A glutamate sits on a loop of a DinB family protein from Chloroflexota, between a proline and an arginine, offering a partner both a negative charge and a stretch of backbone to hydrogen-bond with. This protein was the target for a 66-residue helical minibinder. All the structures and binding effects described here were predicted by computer, not measured.

The target sequence: MTTWGARFYGDPCRECGYSWAISPEEATALILDAPRRYAELLDSADGSARHPDLTWSVKAYVSHVADNLRTWAERIVSATTAGQTLVRPFEQDDLAEVRGYEHMALETALWSLGHSANIWADAVAGIDDLDLVLEHPERGMLSLAEVILTVAHDTAHHEWDIRRSLGS

The starting binder: SLEEELRPIIEVFIIILEKSGKRGVFFYIRAVDDIVEENKDLLSDEFFELYEELLKKARKVMKRSN

Co-folded model of the target and the binder:
């Protein structure tokens, strides 16, 4: 059975090349490696670059990826410890404004990404059943395995967005 | 036919994404995608061109995880 993410974005993703055929274990490894990849990619940057096709600067995308890891980690923990499987989405542009993604220093965003990856790792370590299903009002029913693959895609896709912002 | 039933629904979804960008439509796009996936052999190449147009617009609205 193919995931909706694979059908929606393509497999591999038509833009960033992310493979949906990887295992949840491989996807988790990709997520945990993201802070290293982002730090290396952005070693000499201030993060203010923005590709004309994108809404946010590089540093705002780093903050988004970090917050996305923490948000999904909390959703996983709520499901695994309290049986809360109904997910509440939020407007990403509103969150970016409230948390000041465009005003936060890149170094702070990168630190946040590293911290958030650790929080993510702890949440995933607590999963007993990858077939446990969350209900997302936009994405529909997602198993925790699908959540892991989707979050890994977020790290890969926005790494691609960042690369093209730097090289365009 | 299935194609004739789905086409106007897909066209409405494209309009919703273009005019409002309302993310609530994604739930219904996924429901249609389940039908499309299960019935691919009944659908023409022309249908899949329209369907890909829908997904392309949906991807622009989605942009980021939420």
């Amino acid at each position: 059975m193919t995931t909706w993410g694979a059908r929606f974005y393509g497999d591999p993703c038509r833009e960033c090349g992310y493979s949906w055929a990887i295992s949840p274990e491989e996807a988790t490894a990709l997520i945990l490696d993201a802070p290293r990849r982002y730090a290396e990619l952005l070693d000499s940057a201030d993060g203010s670059a923005r590709h004309p096709d994108l809404t946010w600067s590089v540093k705002a995308y780093v903050s988004h990826v970090a917050d996305n890891l923490r948000t999904w980690a909390e959703r996983i923990v709520s499901a695994t410890t309290a049986g809360q499987t109904l997910v509440r989405p939020f407007e990403q542009d509103d969150l970016a404004e409230v948390r000041g993604y465009e005003h936060m220093a890149l170094e702070t965003a990168l630190w946040s990404l590293g911290h958030s990856a650790n929080i993510w790792a702890d949440a995933v370590a607590g999963i007993d059943d990858l077939d446990l299903v969350l209900e997302h009002p936009e994405r529909g029913m997602l198993s925790l395995a699908e959540v892991i693959l989707t979050v890994a895609h977020d790290t890969a896709h926005h790494e691609w967005d960042i690369r093209r912002s730097l090289g365009s | 036919s299935l194609e004739e039933e789905l086409r106007p629904i897909i066209e409405v979804f494209i309009i919703i994404l273009e005019k409002s960008g309302k993310r609530g439509v994604f739930f219904y796009i996924r429901a249609v995608d389940d039908i499309v996936e299960e019935n691919k052999d009944l659908l023409s190449d022309e249908f899949f061109e329209l369907y890909e147009e829908l997904l392309k617009k949906a991807r622009k609205v989605m942009k980021r995880s939420n």

That glutamate is the target's E138, and at the start the binder's R23, F26 and F27, all on helix 2, gathered around it. Farther along, helix 2 met the target's W4 and R7. Helix 3 lay against target F8, and the binder's short tail reached target Q92. Each new design was made from the reference, meaning the best design so far, and compared with it.

The F26I/D33Y variant was predicted to bind far less tightly than the starting binder. F26 had rested against target E138, while D33 had touched target W4 and formed a salt bridge with R7. The variant could not be placed reliably, so its new contacts were unknown, but losing an aromatic ring and a charge pair together may have been too much.

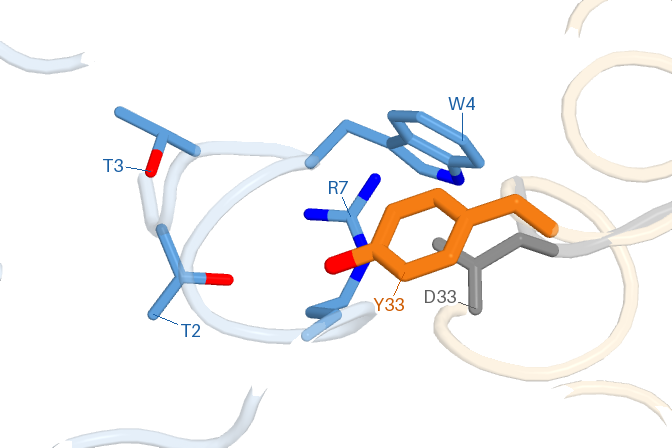
D33Y overlaid on the earlier pose, with the old side chain in gray, the new one in orange and target T2, T3, W4 and R7 in blue. Dashes in these pictures mark polar contacts in a single prediction; some don't hold up in repeat predictions, and the text doesn't count them.

Checked in silico, R23H/E37N looked like a downgrade. These swaps, at opposite ends of helix 2, replaced an arginine paired with target E138 and a glutamate lying against target R7. Again no dependable pose emerged. Both replacements are shorter and largely uncharged, which plausibly made them poorer partners for those charged residues.

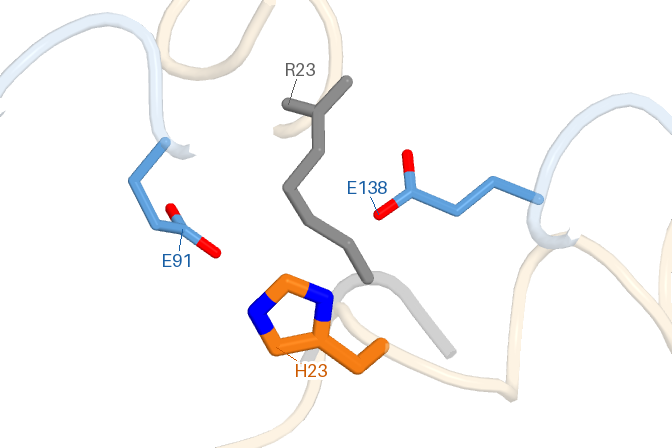
R23H overlaid on the earlier pose, beside target E91 and E138.

In the mutant F27K/K63R, predicted binding was enhanced. K27 kept a backbone hydrogen bond to target E138 but gave up the phenylalanine's packing against P137 and G140. On helix 3, K63 had only grazed target H158, whereas R63 formed a salt bridge with E15, albeit near the target's like-charged R164. Neither swap could be credited alone, and both went into the new reference.

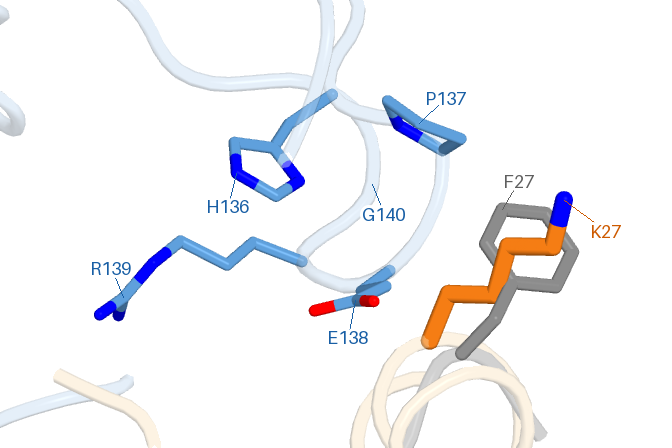
F27K beside the target segment from H136 to G140.

The D33E/L55M design was expected to bind much more weakly than this reference. M55, on helix 3, packed against target F8 as the leucine had. E33, however, only brushed target R7 and F8, losing the aspartate's salt bridge to R7 and its contact with W4. Glutamate carries the same charge on a longer arm, so reach may have mattered here as well as charge.

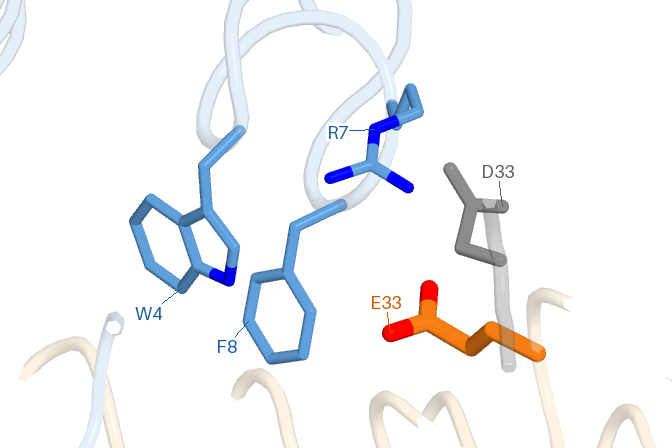
D33E with target W4, R7 and F8.

On the computer, K27M/R30M came out as a large step down, with no trustworthy pose. The binder's R30 had packed against target W4, hydrogen-bonded to the backbone of M141 and paired with E146, while K27 had bonded to target E138 through its backbone. Methionine can mimic arginine's greasy stem but not its polar tip, a possible reason for the loss.

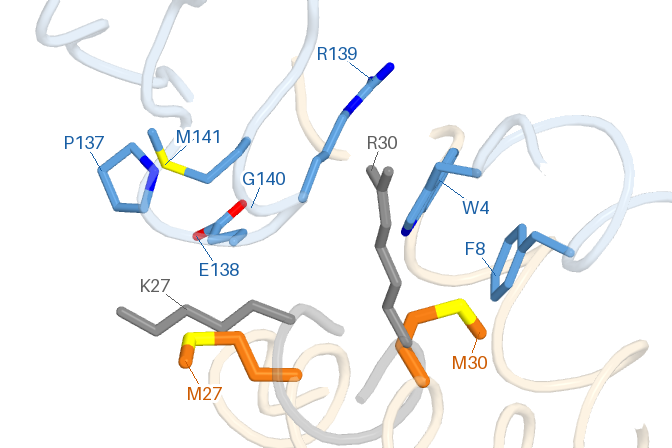
R30M and K27M with target W4, F8 and P137 through M141.

With R23K/K27L, modelled binding was roughly preserved. K23 still lay against target E138 but lacked the arginine's salt bridges to E91 and E138. L27 exchanged a backbone hydrogen bond for packing against target P137 and E138, and elsewhere the binder's E52 paired with target R14. Gains and losses may have cancelled, and the reference stayed as it was.

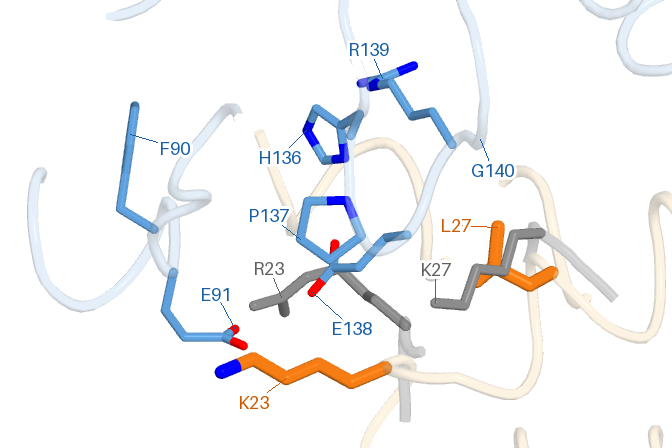
R23K and K27L near target F90, E91, P137 and E138.

The R64H/S65L variant was predicted to bind more tightly than the reference. Where helix 3 gives way to the tail, R64 and S65 had been only skimming the target. H64 now made a backbone-to-backbone hydrogen bond with target Q92 and also bonded to D93, while L65 settled against target E138. The pair seemed to seat this end of the binder more snugly, and both swaps were carried forward.

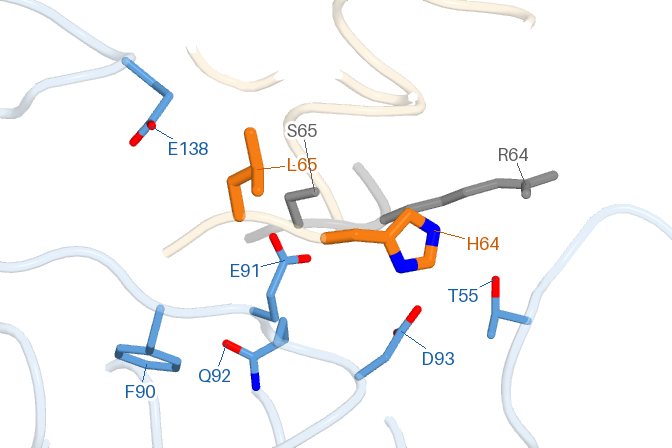
R64H and S65L with target T55, Q92, D93 and E138.

Modelled on this new reference, F26I/D33Y again looked like a severe downgrade. I26 leaned on target W4, where F26 had leaned on E138. Y33 lay along target R7 and hydrogen-bonded to its backbone, but the salt bridge was gone. A neutral ring may be a poor substitute for a carboxylate opposite arginine, though the swap at 26 could share the blame.

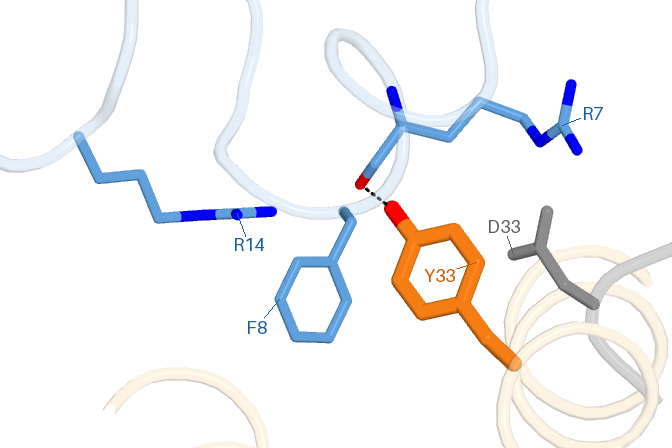
D33Y with target R7, F8 and R14.

For the mutant R23Y/D33S, computed binding was greatly diminished. R23 had touched target P89 and bridged to E91 and E138, whereas Y23 made just a backbone hydrogen bond to E138. S33 still reached target R7, with a hydrogen bond replacing the salt bridge. Both swaps removed charge pairing, a likely cost, and the binder's R30 also lost bonds to the target loop.

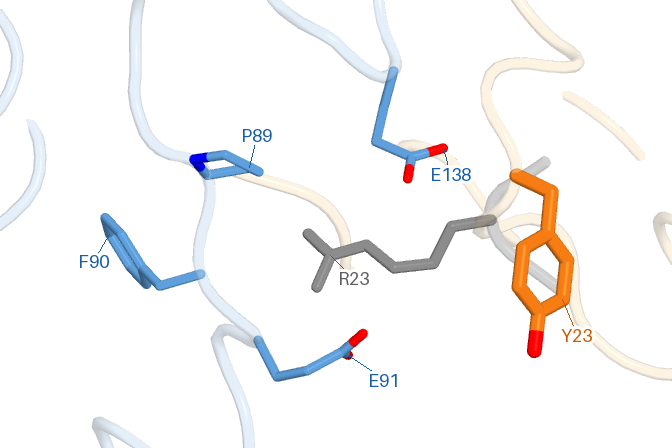
R23Y with target P89, F90, E91 and E138.

The R63N/N66R design had far weaker predicted binding than the reference. The binder's terminal N66 had been hydrogen-bonded to target N68, W72 and Q92, and through its backbone to R75 and F90. In a shifted pose, R66 merely grazed target T55, suggesting that arginine did not fit that polar niche. N63 also lost the salt bridge to target E15 and a hydrogen bond to H157.

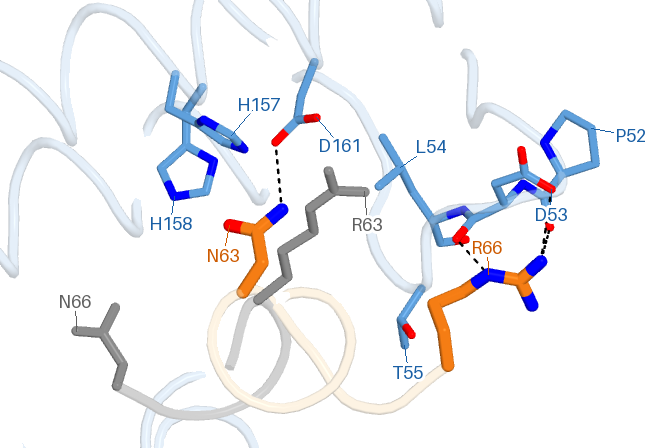
N66R and R63N near target T55, H157 and H158, with the old binder overlaid on the new pose.

Checked computationally, A58G/R63Q looked like an upgrade. The contacts at these helix 3 positions did not explain why: G58 barely reached target F8, which alanine had packed against, and Q63 traded bonds with target E15 and H157 for a faint touch on Q92. Elsewhere, the binder's F26 gained target F8 and its L65 gained a backbone bond to Q92, while its R23 lost the bridge to E138. This design became the reference.

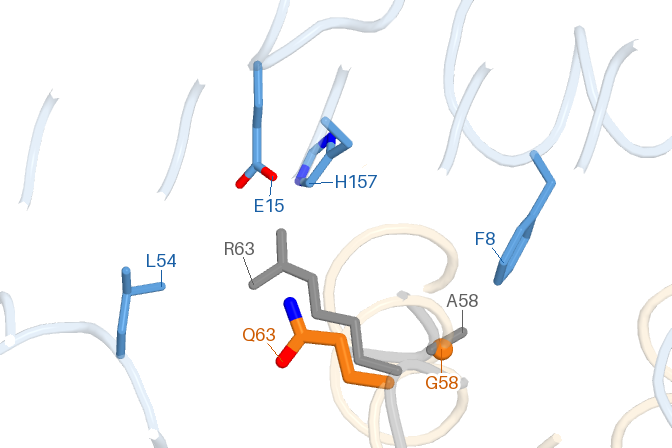
R63Q and A58G with target F8, E15, L54 and H157.

In the L55Q/N66K mutant, predicted binding fell sharply. K66 kept the asparagine's backbone bonds and found new partners in the target's H64, D154 and H158, but dropped N68 and W72. Polar Q55 all but let go of target F8, and the binder's D33 lost its hold on W4 and R7. The tail's new bonds apparently could not make up for those losses.

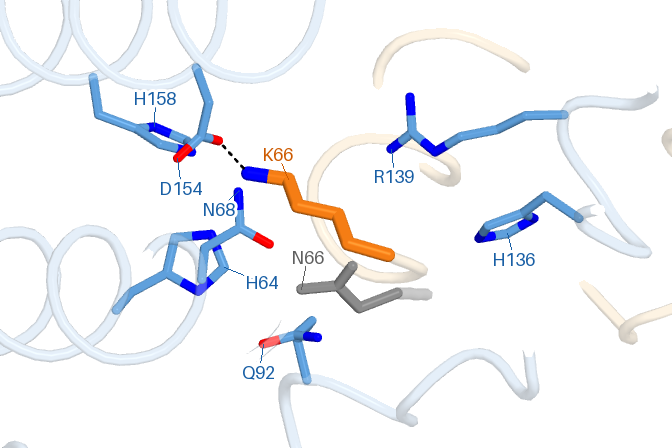
N66K among target H64, N68, Q92, D154 and H158.

The G24V/M62Q variant was computed to bind less tightly than the reference. On helix 2, V24 made no lasting contact where glycine had brushed target E138. On helix 3, M62 had spanned target F8, E138 and R139, whereas Q62 kept F8 and hydrogen-bonded to E138. A flexible nonpolar chain may suit that gap better, and the binder's H64 and L65 lost contacts too.

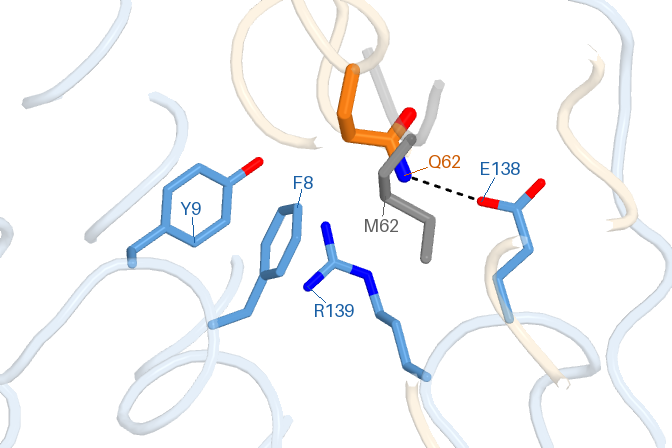
M62Q with target F8, Y9, E138 and R139.

In silico, Q63N/L65R looked like a step backward. N63, replacing a glutamine that hardly touched the target, reached E15 and H157. R65 formed a salt bridge with target D93 but gave up the leucine's packing against E138. The pose shifted, and the binder's F26 and R30 also lost contacts with E138, which may have outweighed the new bonds.

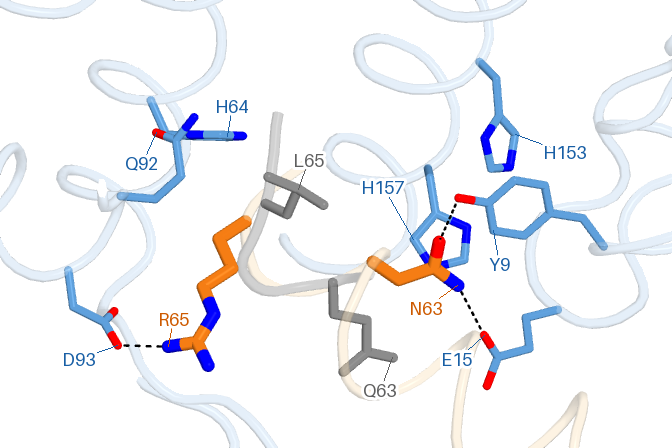
L65R and Q63N near target E15, Q92, D93 and H157, with the old binder overlaid on the new pose.

With R30F/E52Q, expected binding was much reduced. F30 packed broadly against target W4, F8, E138 and R139, but its ring could not supply the arginine's hydrogen bond to the E138 backbone. On helix 3, Q52 turned a salt bridge with target R14 into a hydrogen bond. The pose moved, suggesting that the original polar contacts had helped hold it in register.

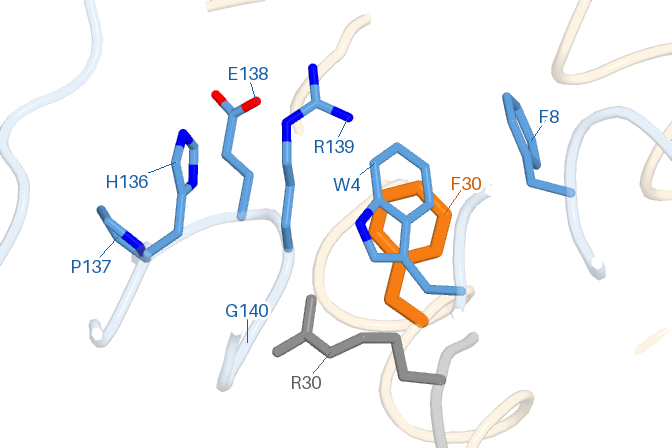
R30F with target W4, F8 and H136 through G140.

The E5R/H64K design was predicted to hold the target far more loosely than the reference did. Position 5, on helix 1, had no stable contact before or after. K64 only skimmed target Q92 and D93, where histidine had hydrogen-bonded to both, and the binder's L65 and N66 lost bonds as the pose shifted. A loosened tail seemed the likelier cause, though an indirect effect of E5R remained possible.

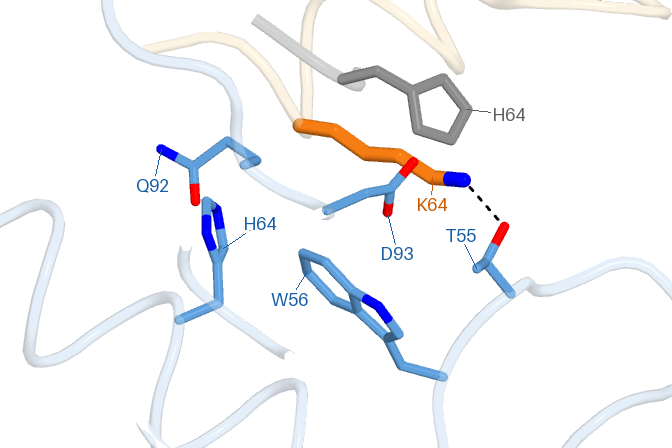
The binder's H64K with target T55, W56, H64, Q92 and D93.

When modelled, H64R/L65S looked like a major downgrade. Restoring these starting residues erased the hydrogen bonds to target Q92 and D93 and the packing against E138, leaving glancing contacts around target T55 and D93 in a shifted pose. This mirrored the earlier gain from the opposite swaps and supported the idea that histidine and leucine together seated the tail.

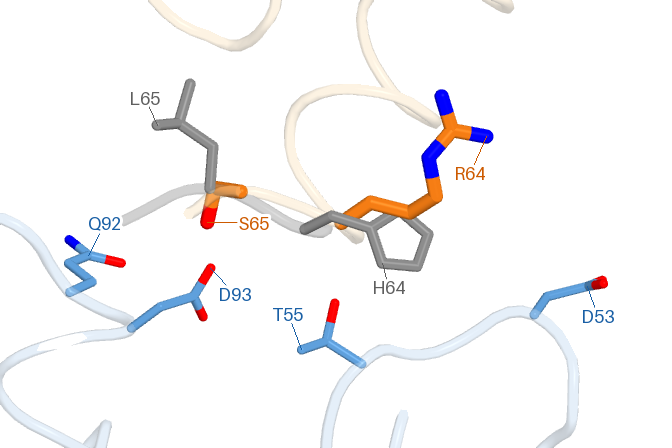
H64R and L65S near target D53, T55, Q92 and D93, with the old binder overlaid on the new pose.

The best design overall was therefore the one produced by A58G/R63Q, which differed from the start by F27K/A58G/K63Q/R64H/S65L. It was predicted to bind far better than the starting binder, and its interface was modelled with confidence.

Its sequence: SLEEELRPIIEVFIIILEKSGKRGVFKYIRAVDDIVEENKDLLSDEFFELYEELLKKGRKVMQHLN

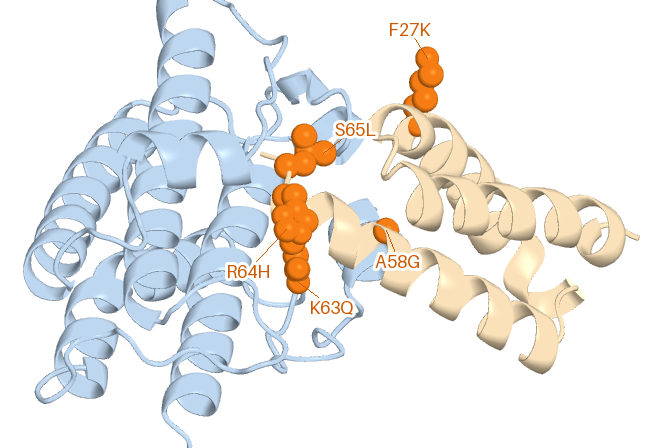
The whole final complex, with the target in pale blue, the binder in pale orange and the side chains changed from the start as orange spheres.

The predictions favored a binder that met this target's exposed charges with their opposites: arginine at 23 for target E91 and E138, aspartate at 33 for target R7, and glutamate at 52 for target R14. Arginine at 30 combined packing against target W4 with a hydrogen bond to the E138 backbone. Around target F8, they favored the nonpolar side chains of the binder's F26, L55 and M62. At the binder's far end, they preferred histidine at 64 for target Q92 and D93, leucine at 65 against E138, and a compact asparagine at 66 among target N68, W72 and R75.

Because the swaps came in pairs, each of these preferences was an inference. Binder positions 27 and 63 appeared to tolerate some variety. The changes the predictions argued against were lengthening or neutralizing the binder's D33, making its R30 nonpolar, putting polar side chains at 55 or 62, and placing long, positively charged ones at 64 through 66.